Mutating a minibinder against a mycobacterial phosphatase domain

The surface we are looking at is mostly loops, with a few helical residues, and it mixes charged side chains with hydrophobic ones. It belongs to a phosphotyrosine protein phosphatase I domain-containing protein from Mycobacteriales, and a 65-residue minibinder covers it with its first and third helices. Every structure and outcome here is computed, not measured.

Here is the target: MVLRHSTTDLSGHVGRPPSADRVRNTHTEPVNILVVCTGNICRSPIAQRMLEQRSSALGLGWTVSSAGTRAMNGHDMHPESARALRALGLDPLPFASRFLTPPLIADSDLVLCLARDHRAAARQLAPIRWRTIITLREAGLDPAVSADRNAASLDIADPLGKPAAEFDRAAAEIAEAIDAAIPVISGGL

Here is the starting binder: DRFNDLESFGRYLKYLAEKRGFPELAAAVARVLERLAKAGPEEDDAIYRELERLAQRGRELEAAQ

Predicted complex (target, then binder):
Amino acid sequence: MVLRHSTTDLSGHVGRPPSADRVRNTHTEPVNILVVCTGNICRSPIAQRMLEQRSSALGLGWTVSSAGTRAMNGHDMHPESARALRALGLDPLPFASRFLTPPLIADSDLVLCLARDHRAAARQLAPIRWRTIITLREAGLDPAVSADRNAASLDIADPLGKPAAEFDRAAAEIAEAIDAAIPVISGGL
Amino acid sequence: DRFNDLESFGRYLKYLAEKRGFPELAAAVARVLERLAKAGPEEDDAIYRELERLAQRGRELEAAQ
């Protein structure tokens, strides 16, 4: 699964990859990734920081941001998400939560949702973008393998209101899903 | 499967209400979460609207501080 850059104005710009269906991603153009959960304080901030770290370590040139389907703007990430990131050697700051809007989707090449419900909400905001609005776990699936895109196993469960261990579980699941997704998104690096 | 977004929305609102010092609002959200746990999907629209009213109440309380 290869993305298109959402900033493309095809009438006035040159050098953009063709085809909305599949764009080869071999490090020749920047990729803007938007990560989505409900509040943008627990899951998507973790995913954002992990994707940023992987992009830097692998030289992918990605820009990563996050938003929430129900978020209020300007809140810190959850302290337990920040703790889980620090335990992995990642810096949680700076961070401020954002409400998901159609312009945020339009400015992205790929939207990675922590659960099917986030995918559904984002697709309602931008129905023509449906092919590039997928769950994080979907993004790691082999495109040649038929899979149930509505399976509950695609969801990364919300740790909010649960013990600290649930934030560690969410971080581990997010890391696994990200590491599966990167070769697919980046064209098999 | 039930849409998990309503539960996450409710938990998010409860968390913010507690953190901002609005315990009556947090308790109201907790009651909605209990309703959600027992209800079938036919109640999802009503539960969503109630959570939205509580979210608006939270914004009003924050503005009054």

At the outset, the binder's first helix runs from target Asp117, past Ile41 and Leu160, to Met72 and His75, while its third helix faces target Arg70. Each variant is built on the best design so far, the incumbent, and compared with it. Mutations are always in the binder.

1. The thing to know about tyrosine 12 to tryptophan with leucine 16 to tryptophan is that it weakens the predicted interaction. Both first-helix positions keep their packing partners. Trp12 hydrogen-bonds to the target backbone at Arg70 instead of Met72, and Trp16 adds a hydrogen bond to target His75. These contacts don't explain the loss, though the larger rings may fit awkwardly.

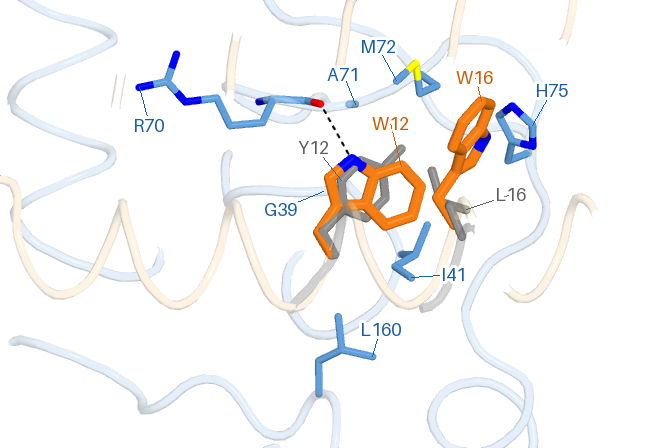
Tyrosine 12 and leucine 16 to tryptophan, with old side chains gray, new ones orange, and target residues including Arg70, Met72 and His75 blue. Here and below, any dashes link polar atoms that lie close in one sampled model; the discussion ignores those that don't recur across predictions.

2. With tyrosine 15 to histidine and glutamate 52 to aspartate, the binder is predicted to hold the target far less firmly. In the incumbent, first-helix Tyr15 rests against target Ile41, His78 and Leu160, and third-helix Glu52 forms a salt bridge with target Arg70. Smaller side chains might fall short, but the variant cannot be placed reliably enough to tell.

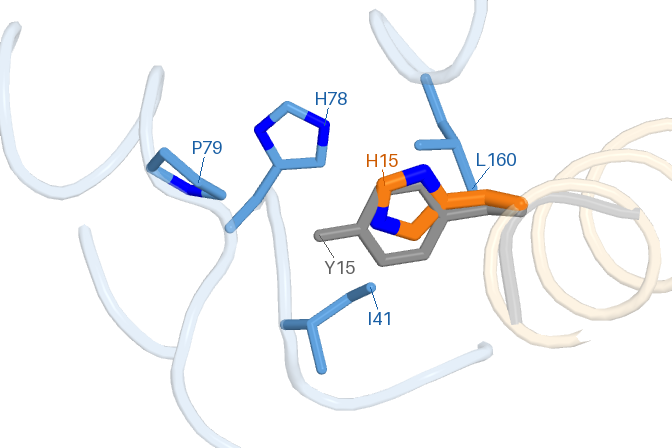
Tyrosine 15 to histidine, laid onto the earlier pose beside target Ile41, His78 and Leu160.

3. Modelled binding under aspartate 5 to glutamate and arginine 59 to lysine is severely impaired. Asp5, early in the first helix, pairs with target Arg70 and makes a backbone hydrogen bond to target Asp117; third-helix Arg59 only grazes target Met72. Both mutations conserve charge, and without a trustworthy pose the cause stays open.

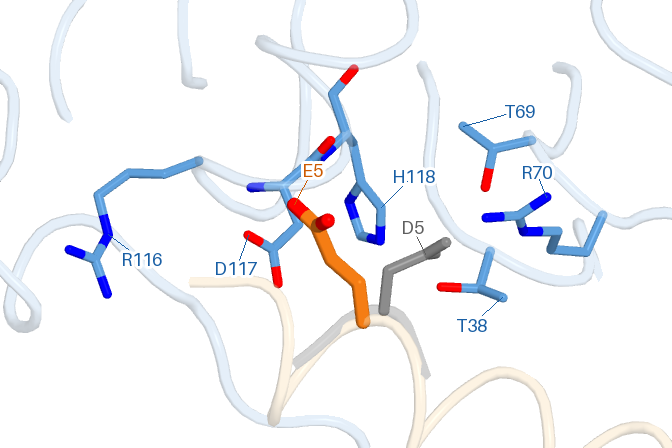
Aspartate 5 to glutamate, laid onto the earlier pose near target Thr38, Arg70 and Asp117.

4. The variant with leucine 13 to arginine and tyrosine 15 to phenylalanine is predicted to bind much worse. Its placement is uncertain. Phenylalanine keeps the ring that lay against the target but lacks the hydroxyl. Leu13 scarcely reaches target Met72, so a charge there might instead disturb the binder's own fold.

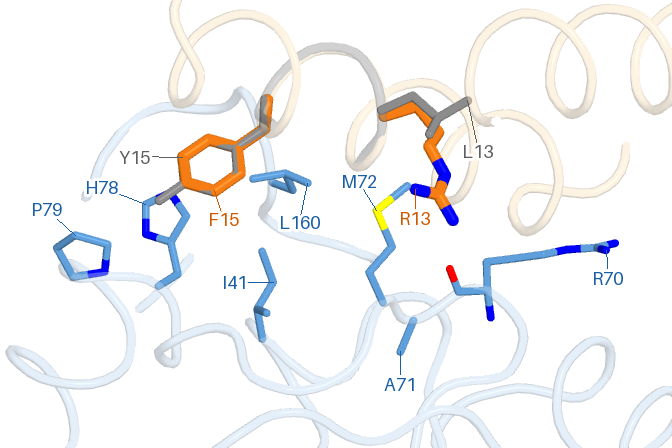
Leucine 13 to arginine and tyrosine 15 to phenylalanine, laid onto the earlier pose near target Ile41, Met72 and His78.

5. With aspartate 5 to glutamate and serine 8 to aspartate, computed binding trails far behind the incumbent's. First-helix Ser8 sits against target Thr38 and hydrogen-bonds to target Asp158. A carboxylate there would plausibly repel that aspartate, although we have no dependable pose to check.

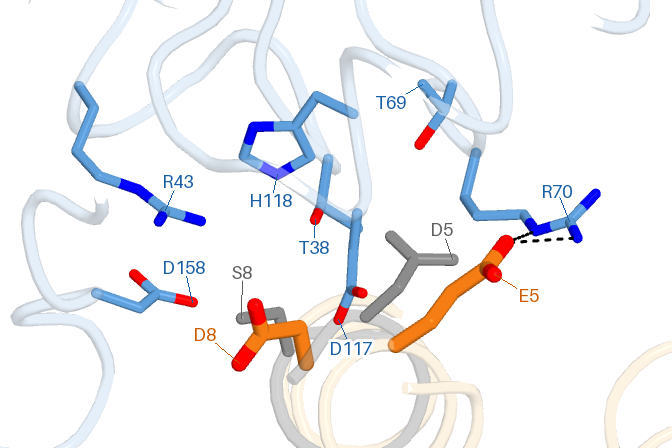
Aspartate 5 to glutamate and serine 8 to aspartate, with target Thr38, Arg70, Asp117 and Asp158.

6. Aspartate 5 to glutamate with arginine 11 to aspartate greatly weakens the predicted interaction. First-helix Arg11 lies along target Leu160 and hydrogen-bonds to its backbone, near the like charge of target Lys162. Reversing the charge sounds attractive, but short, polar aspartate may cover the leucine poorly. No reliable pose emerges, and the starting design remains the incumbent.

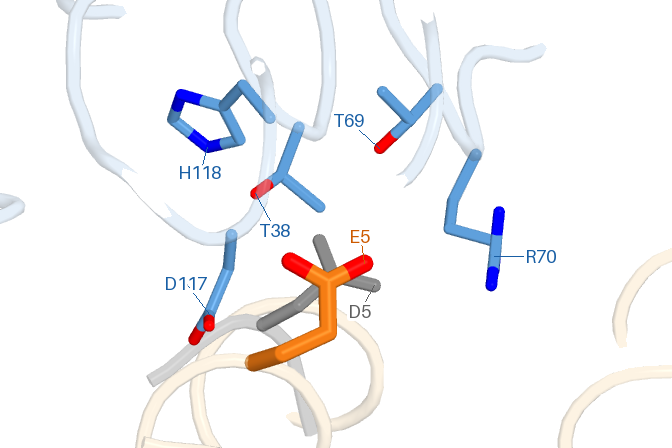
Aspartate 5 to glutamate, with target Thr38, Arg70 and Asp117.

7. With aspartate 1 to serine and arginine 20 to glutamine, the binder is expected to hold the target more firmly. Asp1, at the chain's tip, brushes target Arg116, whereas Ser1 has no lasting partner. In the first helix, Gln20 gives up arginine's hydrogen bond to target His75 and only skims that ring. The contacts don't explain the gain, but both mutations carry forward.

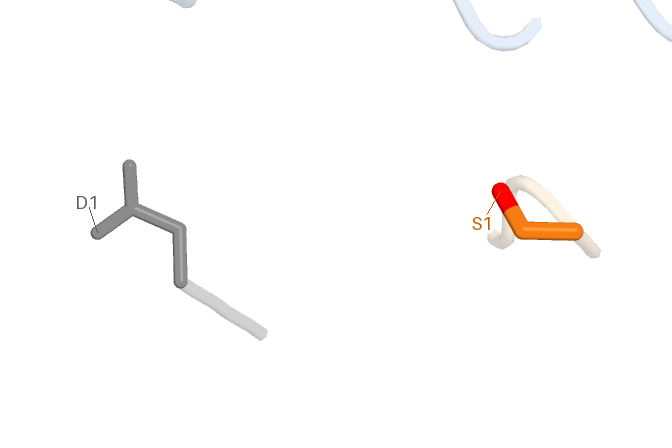
Aspartate 1 to serine, with the old binder laid onto the new pose and no target residue close enough to draw.

8. Predicted binding under aspartate 5 to leucine and phenylalanine 9 to tyrosine is badly impaired. Both original residues engage target Arg70, Asp5 by charge and Phe9 by packing. Leucine cannot form a salt bridge, and tyrosine brings a hydroxyl to accommodate. Either could be why the model finds no convincing placement.

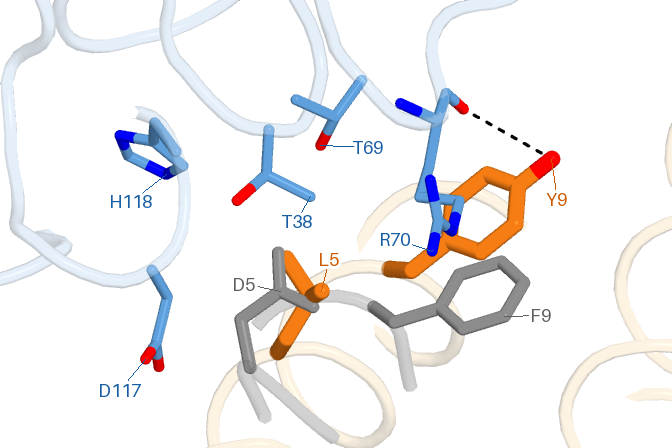
Aspartate 5 to leucine and phenylalanine 9 to tyrosine, with target Thr38, Arg70 and Asp117.

9. The variant with serine 8 to alanine and tyrosine 12 to tryptophan binds far worse in the prediction. Alanine lacks the hydroxyl that bonds to target Asp158, while tryptophan adds bulk where Tyr12 meets target Gly39, Ile41 and Ala71. With the pose unresolved, both remain suspects.

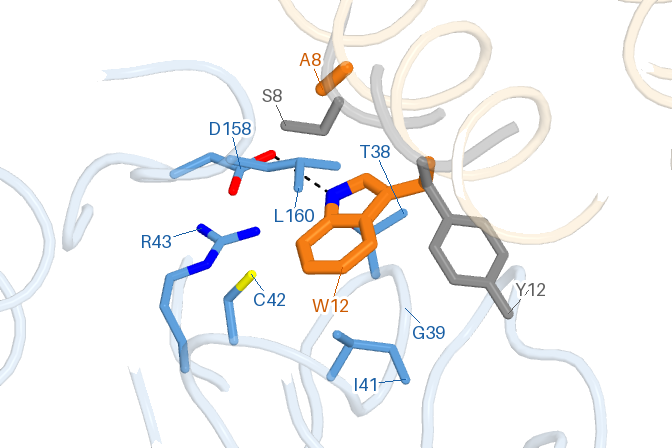
Serine 8 to alanine and tyrosine 12 to tryptophan, with target Thr38, Gly39, Ile41 and Asp158.

10. With tyrosine 12 to valine and tyrosine 48 to aspartate, predicted binding surpasses the incumbent's. Val12 loses the hydrogen bond to the backbone of target Met72 and the packing against Ile41 and Ala71, but keeps target Gly39 and reaches Leu160. In the third helix, Asp48 replaces packing against target Arg70 with a salt bridge, and binder Lys19 gains one with target Asp76. Better charge pairing may contribute, though neither mutation is isolated. Both are kept.

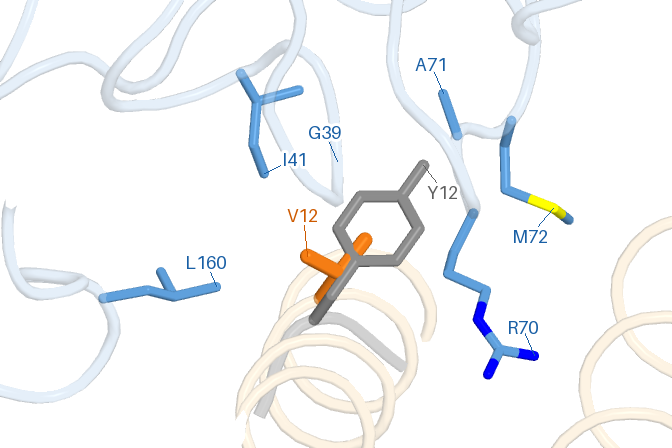
Tyrosine 12 to valine, with target Gly39, Ile41, Met72 and Leu160.

11. The thing to know about tyrosine 15 to lysine with glutamate 52 to aspartate is that it sharply weakens the modelled interaction. A flexible, charged chain replaces the ring against target Ile41, His78 and Leu160, and the acid facing target Arg70 shortens. Lost packing or lost reach could be responsible; the new contacts are too uncertain to read.

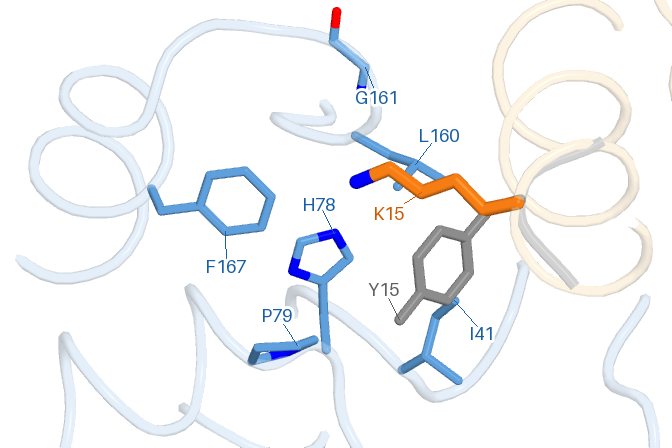
Tyrosine 15 to lysine, laid onto the earlier pose near target Ile41, His78 and Leu160.

12. With tyrosine 15 to asparagine and glutamate 62 to arginine, the binder's predicted hold is much looser. Asparagine probably cannot cover the patch that tyrosine does, and arginine may disrupt the hydrogen bond from third-helix Glu62 to target His75. Again, no credible pose is available.

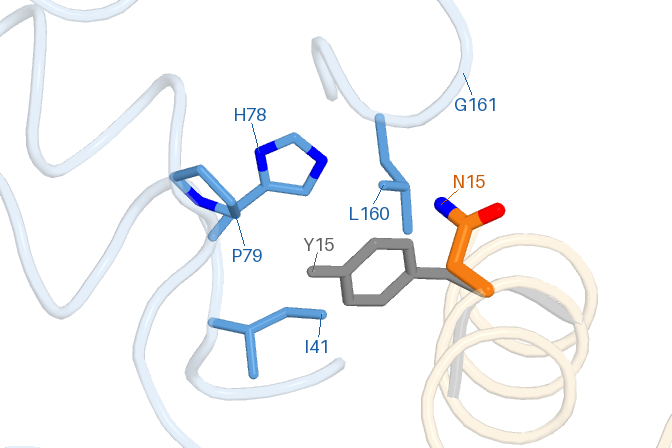
Tyrosine 15 to asparagine, laid onto the earlier pose near target Ile41, His78 and Leu160.

13. Computed binding under leucine 16 to threonine and glycine 58 to methionine is roughly preserved. Leu16 touches target Met72 and His75, while Thr16 keeps only the histidine. Met58 packs against target Met72 from the third helix, where glycine hardly reaches it, and binder Phe3 picks up target Ala120. Gains may offset the loss, and the incumbent stays.

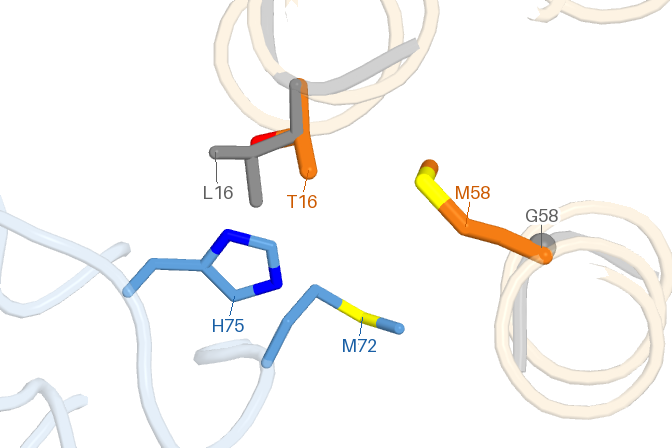
Leucine 16 to threonine and glycine 58 to methionine, with target Met72 and His75.

14. The variant with aspartate 5 to glutamate and arginine 11 to leucine is predicted to bind better. Glu5 keeps the salt bridge to target Arg70, but loses hydrogen bonds to target Thr38 and Asp117 and sits near the latter's negative charge. Leu11 still packs against target Leu160, shedding both the backbone hydrogen bond and the positive charge near target Lys162. Hydrophobic cover without repulsion may be the benefit. Both mutations carry forward, which suggests that the earlier losses with Glu5 depend on its partner mutations or the surrounding sequence.

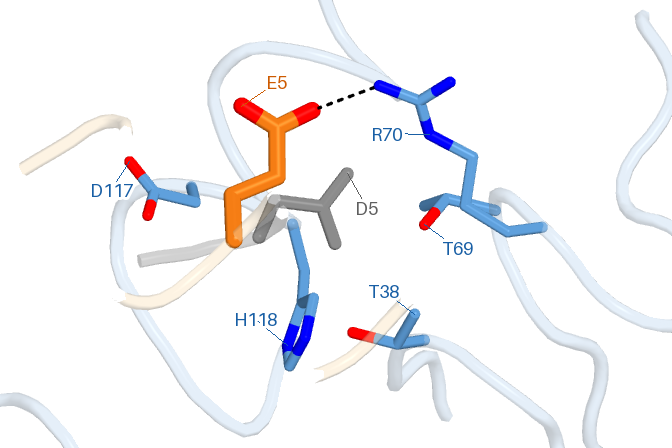
Aspartate 5 to glutamate, with target Thr38, Arg70 and Asp117.

15. With asparagine 4 to tyrosine and serine 8 to histidine, modelled binding trails the incumbent's. Binder position 4 only grazes target Asp117 either way. His8 packs against target Thr38 and Asp158 but loses serine's hydrogen bond to that aspartate, which seems the likelier cost.

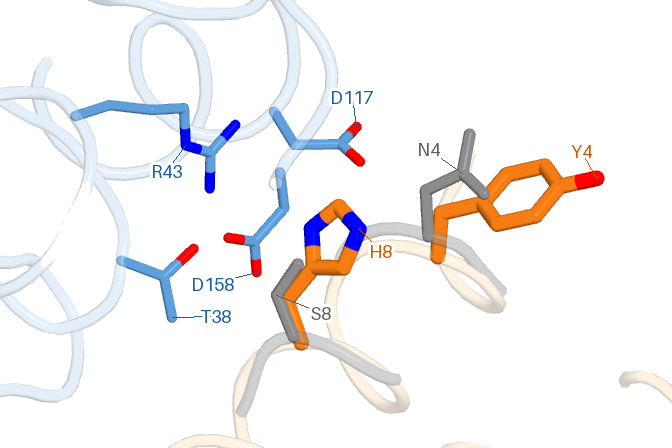
Asparagine 4 to tyrosine and serine 8 to histidine, with target Thr38, Asp117 and Asp158.

16. Leucine 13 to threonine with aspartate 48 to glutamate leaves the predicted interaction about the same. Thr13 loses a marginal touch on target Met72, and Glu48 keeps the salt bridge to target Arg70. Elsewhere, binder Glu5 loses its bridge to that arginine, Ser1 gains a backbone hydrogen bond to target Asp117, and Val12 shifts from target Leu160 to Ile41. These changes appear to balance, and neither mutation is kept.

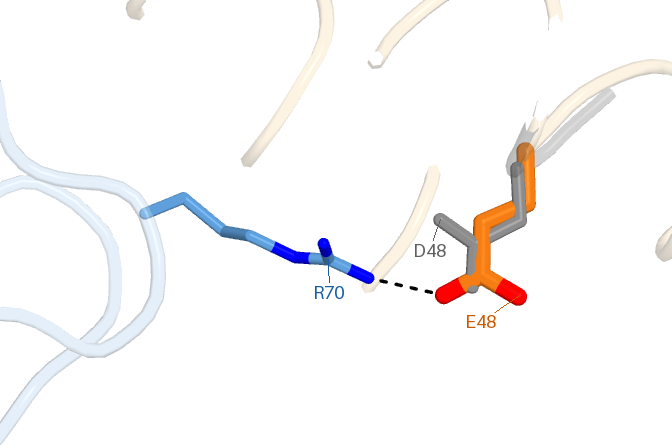
Aspartate 48 to glutamate, with target Arg70.

The best design overall is variant 14, predicted to bind far better than the start, with a confidently modelled interface. It carries Ser1, Glu5, Leu11, Val12, Gln20 and Asp48.

Here is its sequence: SRFNELESFGLVLKYLAEKQGFPELAAAVARVLERLAKAGPEEDDAIDRELERLAQRGRELEAAQ

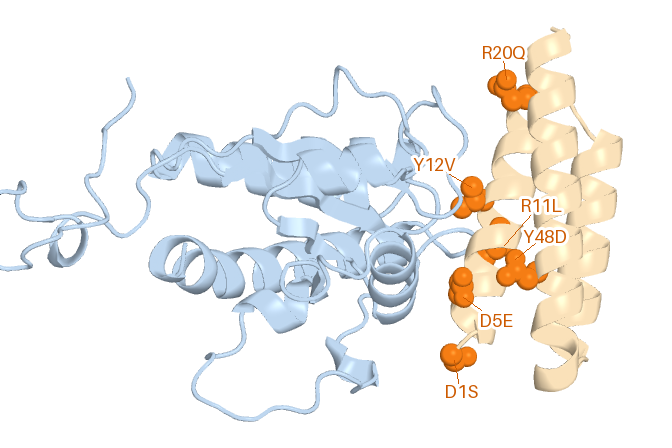
The final complex, with the target pale blue, the binder pale orange, and side chains that differ from the start as orange spheres.

So what does this target want? Mutations come in pairs here, so each preference is an inference. The predictions favor acids at binder positions 5, 48 and 52 around target Arg70, with Phe9 packed alongside; either acid serves at 48. They favor Ser8, small and able to hydrogen-bond to target Asp158, and hydrophobic cover from Leu11, Val12 and Tyr15 across target Gly39, Ile41, His78 and Leu160. Further along, binder Leu16 covers target Met72 and His75, Glu62 hydrogen-bonds to that histidine, and Lys19 pairs with target Asp76.

The predictions disfavor variants that replace binder Ser8 or Tyr15, put tryptophan at 12, shorten Glu52, remove the acid at 5 or add one at 11.